Mutating a nanobody against UDP-N-acetylbacillosamine N-acetyltransferase

The surface this nanobody covers on its target, a Bacillota UDP-N-acetylbacillosamine N-acetyltransferase, consists of a short helix, the loop after it and the end of a second helix, with strand residues at the rim. Every effect on binding described here comes from a computer's assessment of predicted structures, and neither structures nor outcomes are measured.

Target sequence: MRLIILGAGGHGKVVADIAKQTGKYKEICFLDDNSLDAEVIGKCYQYLEFQSADTEMYPAFGNNTVRIQWENKLLEAGISLAKIIHPLAYVSPLAEVASGCVIMPYAVVNTGTKIKKACIINIGAMVDHDCILEEGCHLAPGAIVKGENHLPEGMKVDSGEVVPLQYYN

Starting binder: QVQLVETGGGLVQPGGSLRLSCTASGFTFSEYAMTWYRQAPGKQRELVAVINLRGSYTNYTDSVRGRFTISRDNTKNMVYLQMNSLKPEDTAVYYCNVPALRSWGQGTQVTVSS

Predicted complex (target, then binder):
């Protein structure tokens, strides 16, 4: 399996490191509009040229709207989105995590929670039971979302913040 | 061994049409996106068209959009470029390419001249 990451900035490099630790990918490359890093194989607009049956892609953009837009563009072209879950993350067998998500080390996704595409569950962030995170949410490092919350599309929960039980409906 | 062989180039008048073909072998053709690139004298190679592995999604450089059509036949391991309304600016060597395998054909010359 080959992984192509769109964006060779800080987030893209973190995603590459995590993806390598999953053991799923034999090759990890980047597309980036500005970087001359040796692992950059082209510009982001060339994404379709690199499609193959053995290739997944992930748009590593910090801006939630931009990440959603790119994931929609990739899906429209029939490209498989990566789902990158660090081995030290806990994801309940009764949770659902869509493709196009990144779940960082020590993150927790608990029973009955549904994570829609383009979400980032960052280092040590925790999502308790029966939550719904709409597309493009970002839980920053150490953020906590208590049970039964429905986070709207593109919502960021800042580092160390706690969303109380049933706060978002 | 990956091999890509282009055919169908030639001399044509402005406003004319040509159809380029590329025969692929040495890899599982239906598993890769395919491209056409071209190189005019003294210029860098440029993308002309790209097609996804199923043939359901295509894109083109702006200068050929609406005039050129990329297609593929996964049962014959062929990729095509239908070139209509040809202009002198389309004069170039045209290459079939598999970017994911970094593999190029030898090219076929297209010359558009009155």
């Amino acid at each position: 399996m080959r992984l192509i990451i769109l964006g060779a900035g800080g987030h893209g490099k973190v995603v590459a490191d995590i993806a390598k630790q999953t053991g799923k990918y034999k090759e990890i490359c980047f597309l980036d509009d500005n970087s001359l890093d040796a692992e950059v194989i082209g510009k982001c607009y060339q994404y379709l040229e690199f499609q193959s049956a053995d290739t997944e892609m992930y748009p590593a953009f910090g801006n939630n709207t931009v990440r959603i837009q790119w994931e929609n563009k990739l899906l429209e072209a029939g490209i498989s989105l990566a789902k990158i879950i660090h081995p030290l993350a806990y994801v309940s067998p009764l949770a659902e995590v869509a493709s196009g998500c990144v779940i960082m080390p020590y993150a927790v996704v608990n029973t009955g929670t549904k994570i829609k595409k383009a979400c980032i569950i960052n280092i040590g962030a925790m999502v308790d039971h029966d939550c719904i995170l709409e597309e493009g949410c970002h839980l920053a490092p150490g953020a906590i979302v208590k049970g039964e919350n429905h986070l709207p599309e593109g919502m960021k929960v800042d580092s160390g913040e706690v969303v109380p039980l049933q706060y978002y409906n | 061994q990956v091999q890509l062989v282009e055919t169908g180039g030639g001399l044509v008048q402005p406003g004319g049409s040509l159809r380029l073909s590329c025969t692929a072998s040495g890899f599982t053709f239906s598993e890769y996106a395919m491209t056409w690139y071209r190189q005019a004298p003294g210029k860098q190679r440029e993308l002309v068209a790209v097609i996804n592995l199923r043939g359901s999604y295509t894109n083109y450089t702006d200068s050929v959009r609406g005039r050129f059509t990329i297609s593929r036949d996964n049962t014959k391991n062929m990729v095509y470029l239908q070139m209509n309304s040809l202009k002198p600016e389309d004069t170039a060597v045209y290459y079939c390419n598999v970017p994911a395998l970094r593999s190029w054909g030898q090219g076929t010359q297209v010359t558009v001249s009155s």

Residues are numbered sequentially along each chain, without an antibody numbering scheme. The binder's CDR1 loop lies along target Gln51 to Ala53, and CDR2 reaches target Leu48, Glu76 and Ala77. CDR3 meets target Glu49 and Phe50, while binder framework residues Tyr37 and Leu47 also touch Glu49. Each round mutates the reference, meaning the best binder so far, and is compared with it.

Round 1. Q: What do Val50Leu, Leu53Gln and Arg54Gln, all in CDR2, do? A: Predicted binding is greatly reduced, and the binder cannot be placed reliably. In the reference, Val50 rests against target Leu48 and Glu49, Leu53 lies on target Gln51 and Ser52, and Arg54 grazes target Gly78. Leucine may crowd the first site, or polar glutamine may suit the second poorly.

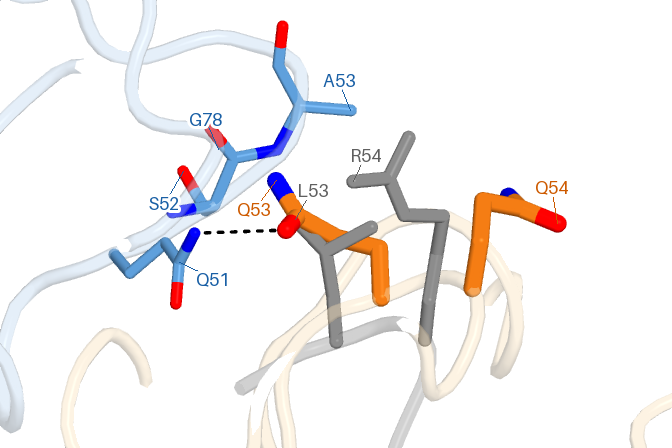
Leu53Gln and Arg54Gln near target Gln51, Ser52, Ala53 and Gly78, with old side chains gray, new ones orange and target residues blue. Dashes in these pictures mark polar contacts in a single prediction; the discussion ignores those that don't recur across predictions.

Round 2. Q: How do Asn52Ser and Tyr57Arg in CDR2 fare? A: They leave predicted binding sharply reduced. Arg57 gains a salt bridge and a backbone hydrogen bond with target Glu76, but loses the tyrosine's contact with target Leu48. The shorter Ser52 gives up the asparagine's hydrogen bond to the backbone of target Ala77. These losses seem to outweigh the new charge pair.

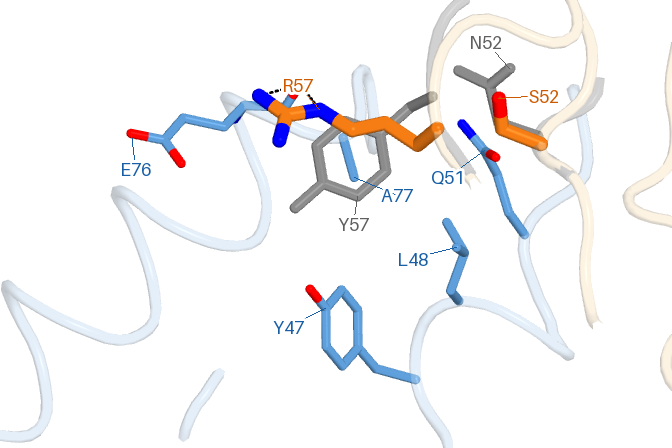
Tyr57Arg and Asn52Ser beside target Leu48, Gln51, Glu76 and Ala77.

Round 3. Q: What follows from Leu53Tyr in CDR2 with Ala100Pro in CDR3? A: Predicted binding is much reduced, with no dependable arrangement of the complex. Tyrosine may be too bulky for the leucine's place against target Gln51 and Ser52. Ala100 only skims target Arg2, Glu49 and Phe50, but a second proline beside binder Pro99 could reshape the loop.

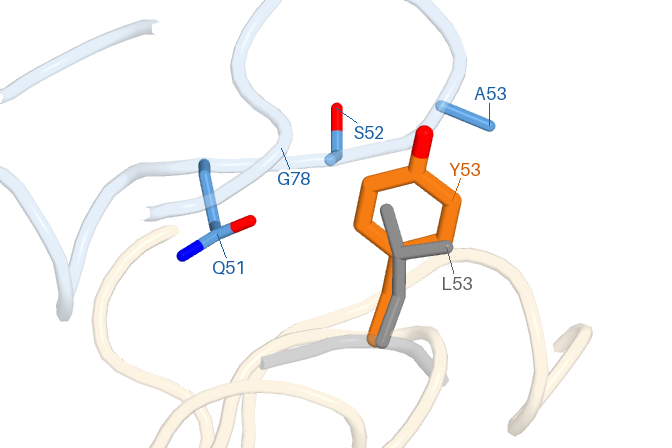
Leu53Tyr with target Gln51, Ser52, Ala53 and Gly78.

Round 4. Q: What about Thr35Arg in CDR1 with Asn52Ser in CDR2? A: The reduction in predicted binding is large, and the binder's position becomes uncertain. Thr35 sits against target Glu49, so arginine looks like a natural charge partner, yet it may lack room. Serine again replaces the side chain that bonds to target Ala77, which could also explain the loss.

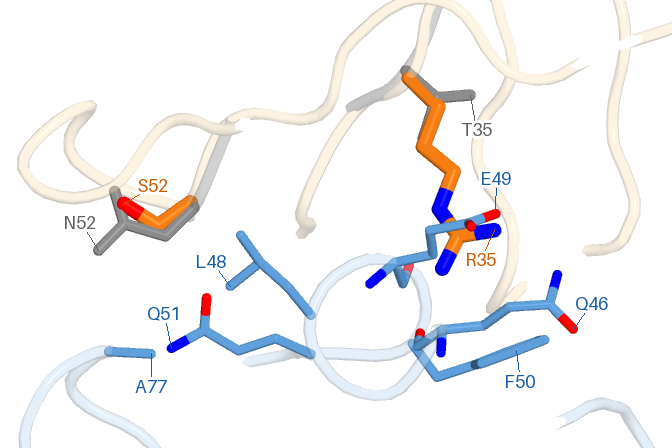
Asn52Ser and Thr35Arg, laid onto the reference pose, near target Leu48, Glu49, Gln51 and Ala77.

Round 5. Q: How does CDR1 respond to Tyr32Thr and Ala33Ser? A: Predicted binding is strongly reduced, and no trustworthy pose emerges. Threonine offers less surface than the ring that leans on target Ser52. Ala33 nestles against target Gln51 and shares a backbone hydrogen bond with it, so an added hydroxyl may disturb a close fit.

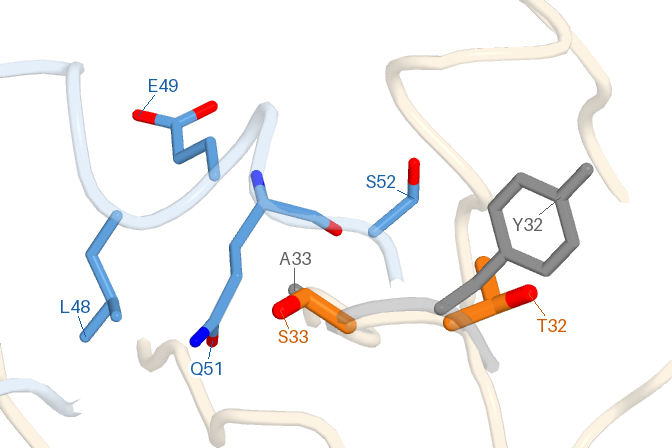
Ala33Ser and Tyr32Thr, laid onto the reference pose, beside target Glu49, Gln51 and Ser52.

Round 6. Q: What comes of Asn52Leu and Tyr57Asp in CDR2, plus Arg102His in CDR3? A: Predicted binding is heavily reduced, leaving the pose in doubt. Histidine could ease repulsion between binder Arg102 and target Arg2. However, leucine's side chain cannot hydrogen-bond to target Ala77, and aspartate would replace a ring with a negative charge near target Glu76.

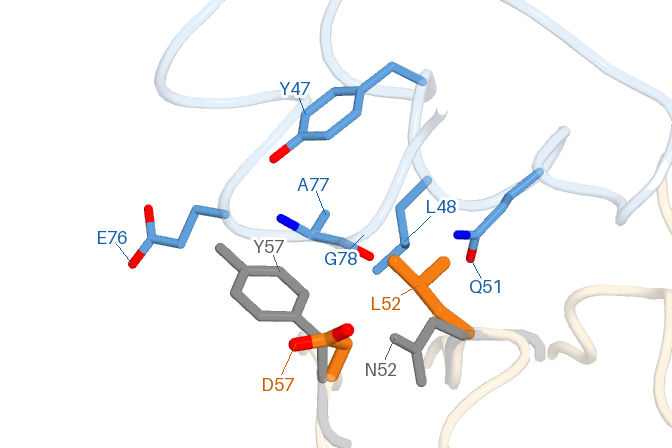
Asn52Leu and Tyr57Asp, laid onto the reference pose, near target Leu48, Glu76 and Ala77.

Round 7. Q: Where do Ala33Phe in CDR1 and Leu53Val in CDR2 lead? A: To far reduced predicted binding, without a credible placement. Both original residues touch target Gln51 and hydrogen-bond to it through their backbones. A phenyl ring may push the chains apart, while the shorter valine may cover less of target Gln51 and Ser52.

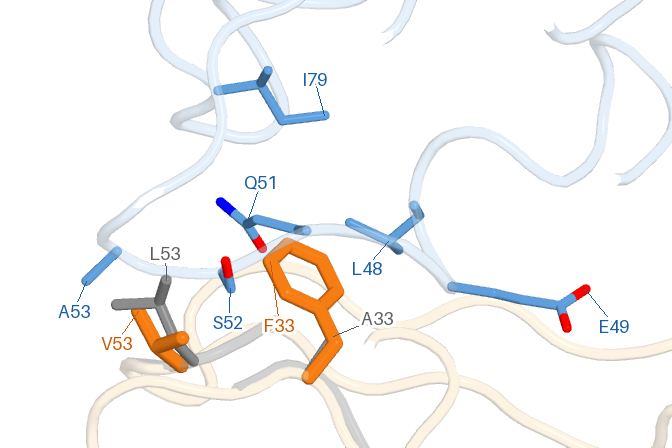
Ala33Phe and Leu53Val, laid onto the reference pose, around target Gln51, Ser52 and Ala53.

Round 8. Q: What happens with Tyr32Lys, Tyr57Arg and Ala100Gln, one in each CDR? A: Predicted binding is greatly reduced, and the binder shifts to the target's C-terminal region. There Arg57 forms a salt bridge with target Glu161 and bonds to the backbone of target Val162, Gln100 bonds to target Asn169, and Lys32 brushes it. Replacing both tyrosines may weaken the original site, and the new contacts apparently do not compensate.

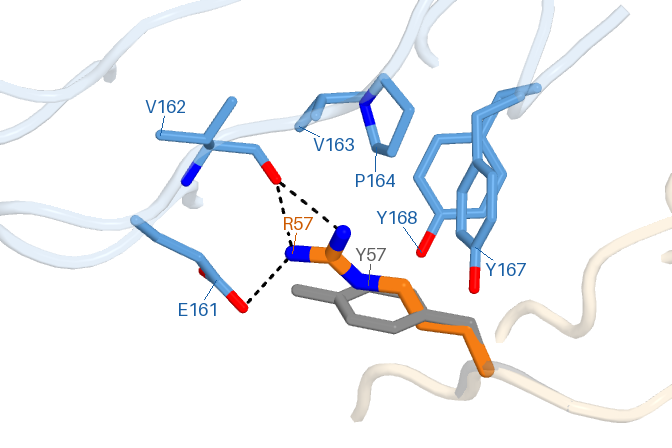
Tyr57Arg, with the old binder laid onto the new pose, near target Glu161, Val162, Val163 and Tyr167.

Round 9. Q: How do Val50Arg and Asn52Met work out in CDR2? A: The complex loses any well-defined pose, and predicted binding is severely reduced. Arginine brings length and charge to the spot where compact valine meets target Leu48 and Glu49. Methionine lacks the amide that bonds to target Ala77. Either could be responsible.

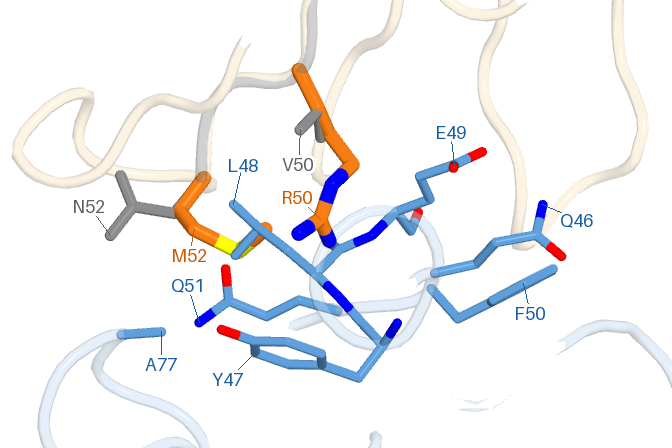
Val50Arg and Asn52Met, laid onto the reference pose, near target Leu48, Glu49 and Ala77.

Round 10. Q: What is the effect of Thr35Trp in CDR1 and Tyr57Trp in CDR2? A: Predicted binding is reduced by a wide margin, and the docking is unreliable. Trp57 stays aromatic, but its shape may not match target Leu48, Glu76 and Ala77. Trp35 plausibly overfills the threonine's space beside target Glu49.

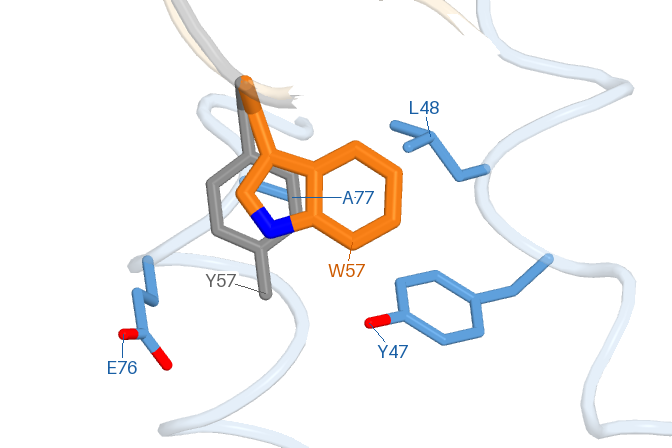
Tyr57Trp, laid onto the reference pose, with target Tyr47, Leu48, Glu76 and Ala77.

Round 11. Q: What do Glu31His, Tyr32Asn and Thr35Arg do to CDR1? A: They give much reduced predicted binding and an unresolved pose. Glu31 bonds to target Ala53 through its backbone, which histidine could also do. The likelier causes are losing the ring on target Ser52 or again putting arginine against target Glu49.

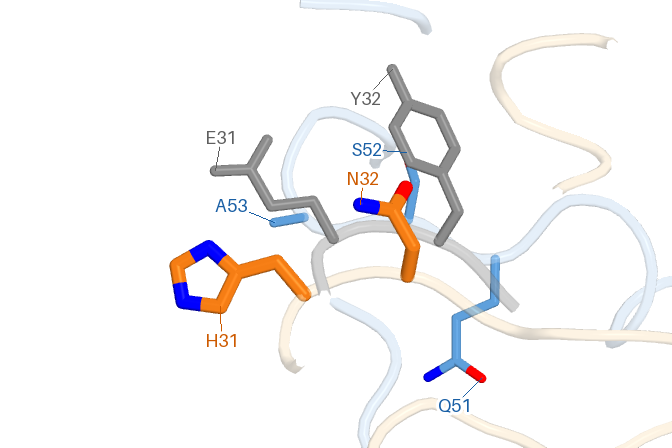
Glu31His and Tyr32Asn beside target Gln51, Ser52 and Ala53.

Round 12. Q: How does the binder take Asn52Thr in CDR2 with Arg102Ala in CDR3? A: Predicted binding is sharply reduced. Ala102 removes the positive charge near target Arg2 and makes no lasting contact. Thr52 settles against target Gln51 and lacks the hydrogen bond to target Ala77, which suggests that this bond is worth more than relieving the repulsion.

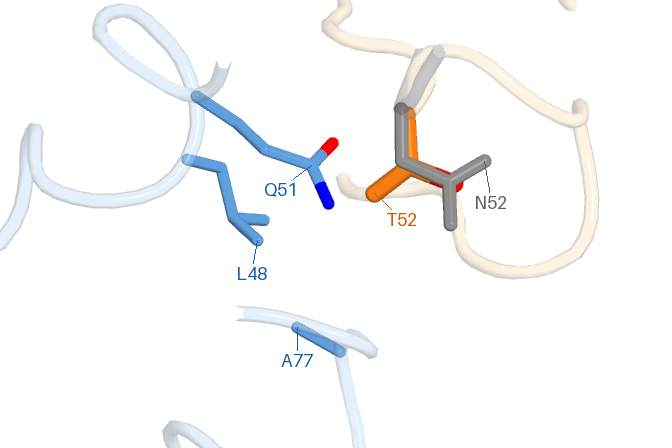
Asn52Thr with target Leu48, Gln51 and Ala77.

Round 13. Q: What results from Tyr57Ile in CDR2 and Pro99Phe in CDR3? A: Predicted binding ends up greatly reduced. Ile57 still touches target Leu48 and Ala77 but no longer reaches target Glu76. Phe99 meets target Glu49 and Phe50 as proline does. The smaller footprint at binder position 57 may be costly, as may losing proline's rigidity.

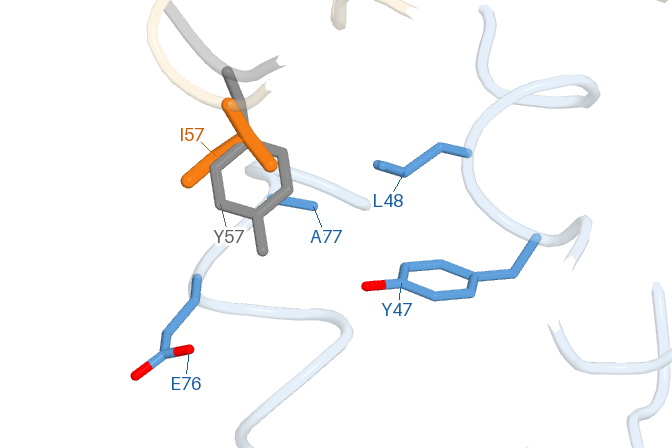
Tyr57Ile with target Tyr47, Leu48, Glu76 and Ala77.

Round 14. Q: What about Glu31Ser in CDR1 with Arg54Lys in CDR2? A: Predicted binding is improved, and this variant becomes the reference. Ser31 keeps the backbone hydrogen bond to target Ala53, though it no longer presses against that residue. Lys54 stays positive and drops the arginine's faint contact with target Gly78. No contact is gained, so the contacts do not explain the improvement.

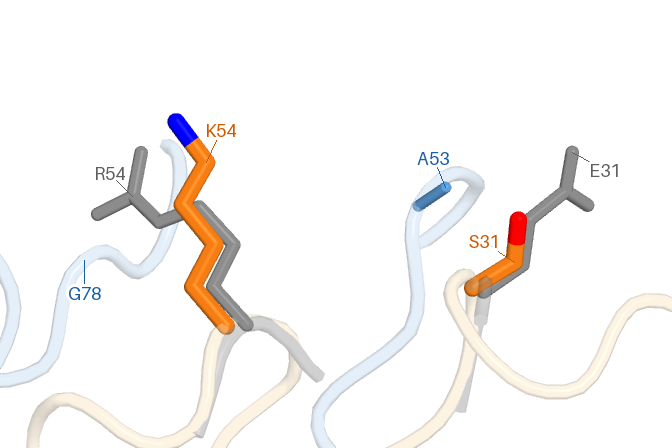
Glu31Ser and Arg54Lys near target Ala53 and Gly78.

Round 15. Q: How do Val50Ala and Tyr57Leu in CDR2 compare with the reference? A: Predicted binding is strongly reduced, and the model cannot settle on a pose. Both original residues touch target Leu48, and both replacements are smaller. Together they probably leave that hydrophobic side chain poorly covered.

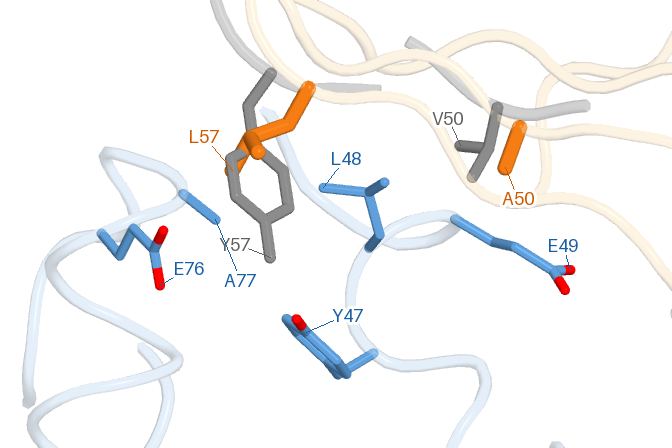
Tyr57Leu and Val50Ala around target Leu48, Glu49, Glu76 and Ala77.

Round 16. Q: What follows from Thr35Ser in CDR1 and Asn52Asp in CDR2? A: A large reduction in predicted binding follows. Ser35 gains a hydrogen bond to target Glu49, but Asp52 loses the one to target Ala77, plausibly because a carboxylate cannot donate to a backbone carbonyl. Binder Leu53 also loses contact with target Ala53, and binder Pro99 with target Phe50, suggesting a wider loosening.

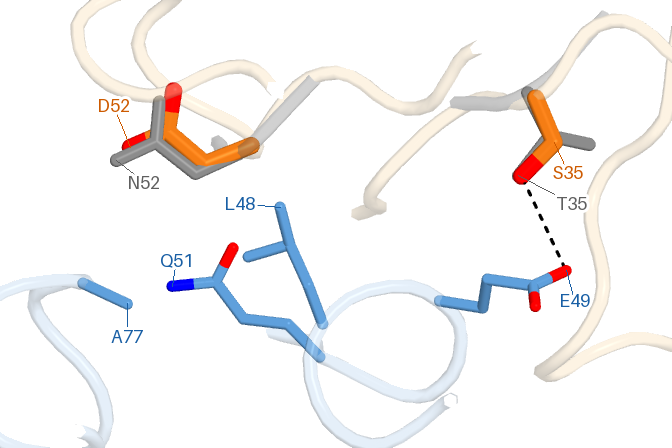
Asn52Asp and Thr35Ser near target Leu48, Glu49, Gln51 and Ala77.

Round 17. Q: What comes of Ser31Glu in CDR1, with Leu53Ile and Ser56Asn in CDR2? A: Predicted binding is improved, so all three are carried forward alongside Lys54. The restored Glu31 rests on target Ala53 again. Ile53 no longer touches that residue, but keeps its backbone bond to target Gln51 and its contact with target Gln51 and Ser52. Binder position 56 stays clear of the target either way. The gain cannot be assigned to one mutation.

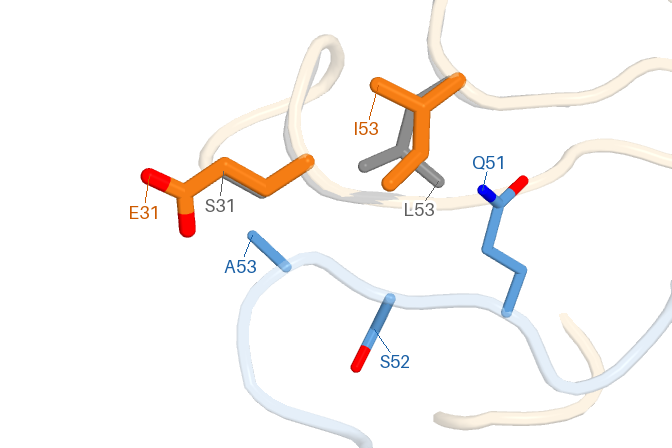
Leu53Ile and Ser31Glu beside target Gln51, Ser52 and Ala53.

Round 18. Q: How do Tyr32Asp in CDR1, with Ala100Val and Arg102Tyr in CDR3, fare? A: Predicted binding is far reduced, with no convincing pose. Aspartate removes the ring from target Ser52, and valine may crowd target Phe50, which Ala100 touches in the reference. Arg102 only grazes target Glu27, so its replacement is harder to judge.

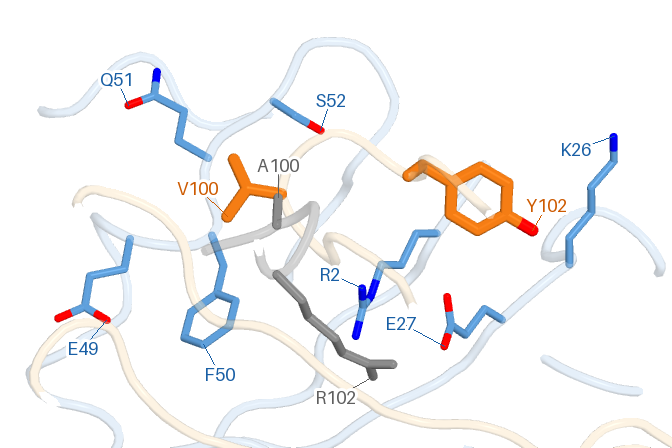
Ala100Val and Arg102Tyr near target Arg2, Glu27, Glu49 and Phe50.

The best design is the one from round 17, which differs from the start by Leu53Ile, Arg54Lys and Ser56Asn. Its predicted binding is greatly improved over the start, and its interface is modelled with confidence.

Final binder: QVQLVETGGGLVQPGGSLRLSCTASGFTFSEYAMTWYRQAPGKQRELVAVINIKGNYTNYTDSVRGRFTISRDNTKNMVYLQMNSLKPEDTAVYYCNVPALRSWGQGTQVTVSS

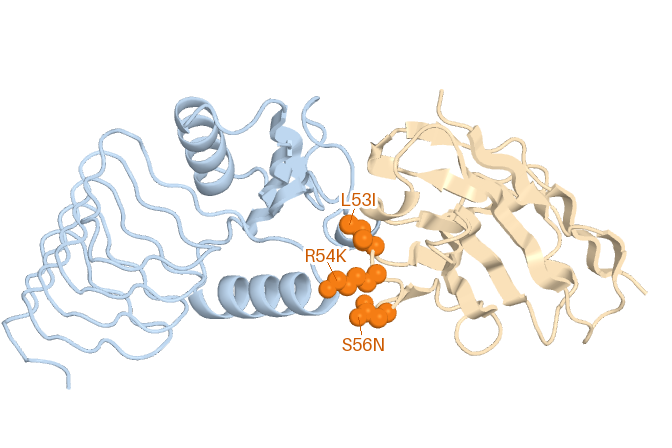
The final complex, with the target pale blue, the binder pale orange and side chains that differ from the start as orange spheres.

What does this target want? Because the mutations always come in groups, preferences at single positions are inferences. The predictions favor keeping binder Asn52 as a hydrogen-bond partner for the backbone of target Ala77, and binder Tyr57 as a ring spanning target Leu48, Glu76 and Ala77. Around target Leu48 and Glu49, they favor compact Thr35 and Val50, with framework Leu47 in contact and Tyr37 bonding to the glutamate.

Along target Gln51 to Ala53, they favor backbone hydrogen bonds from binder positions 31, 33 and 53, with Tyr32 on target Ser52, a small alanine at 33 and isoleucine or leucine at 53. Binder Pro99 and Ala100 cover target Phe50. There appears to be room for modest change at binder positions 31, 54 and 56. The predictions disfavor adding bulk at binder positions 33, 35 and 50, replacing either Tyr32 or Tyr57, and giving up existing contacts for a new salt bridge or hydrogen bond.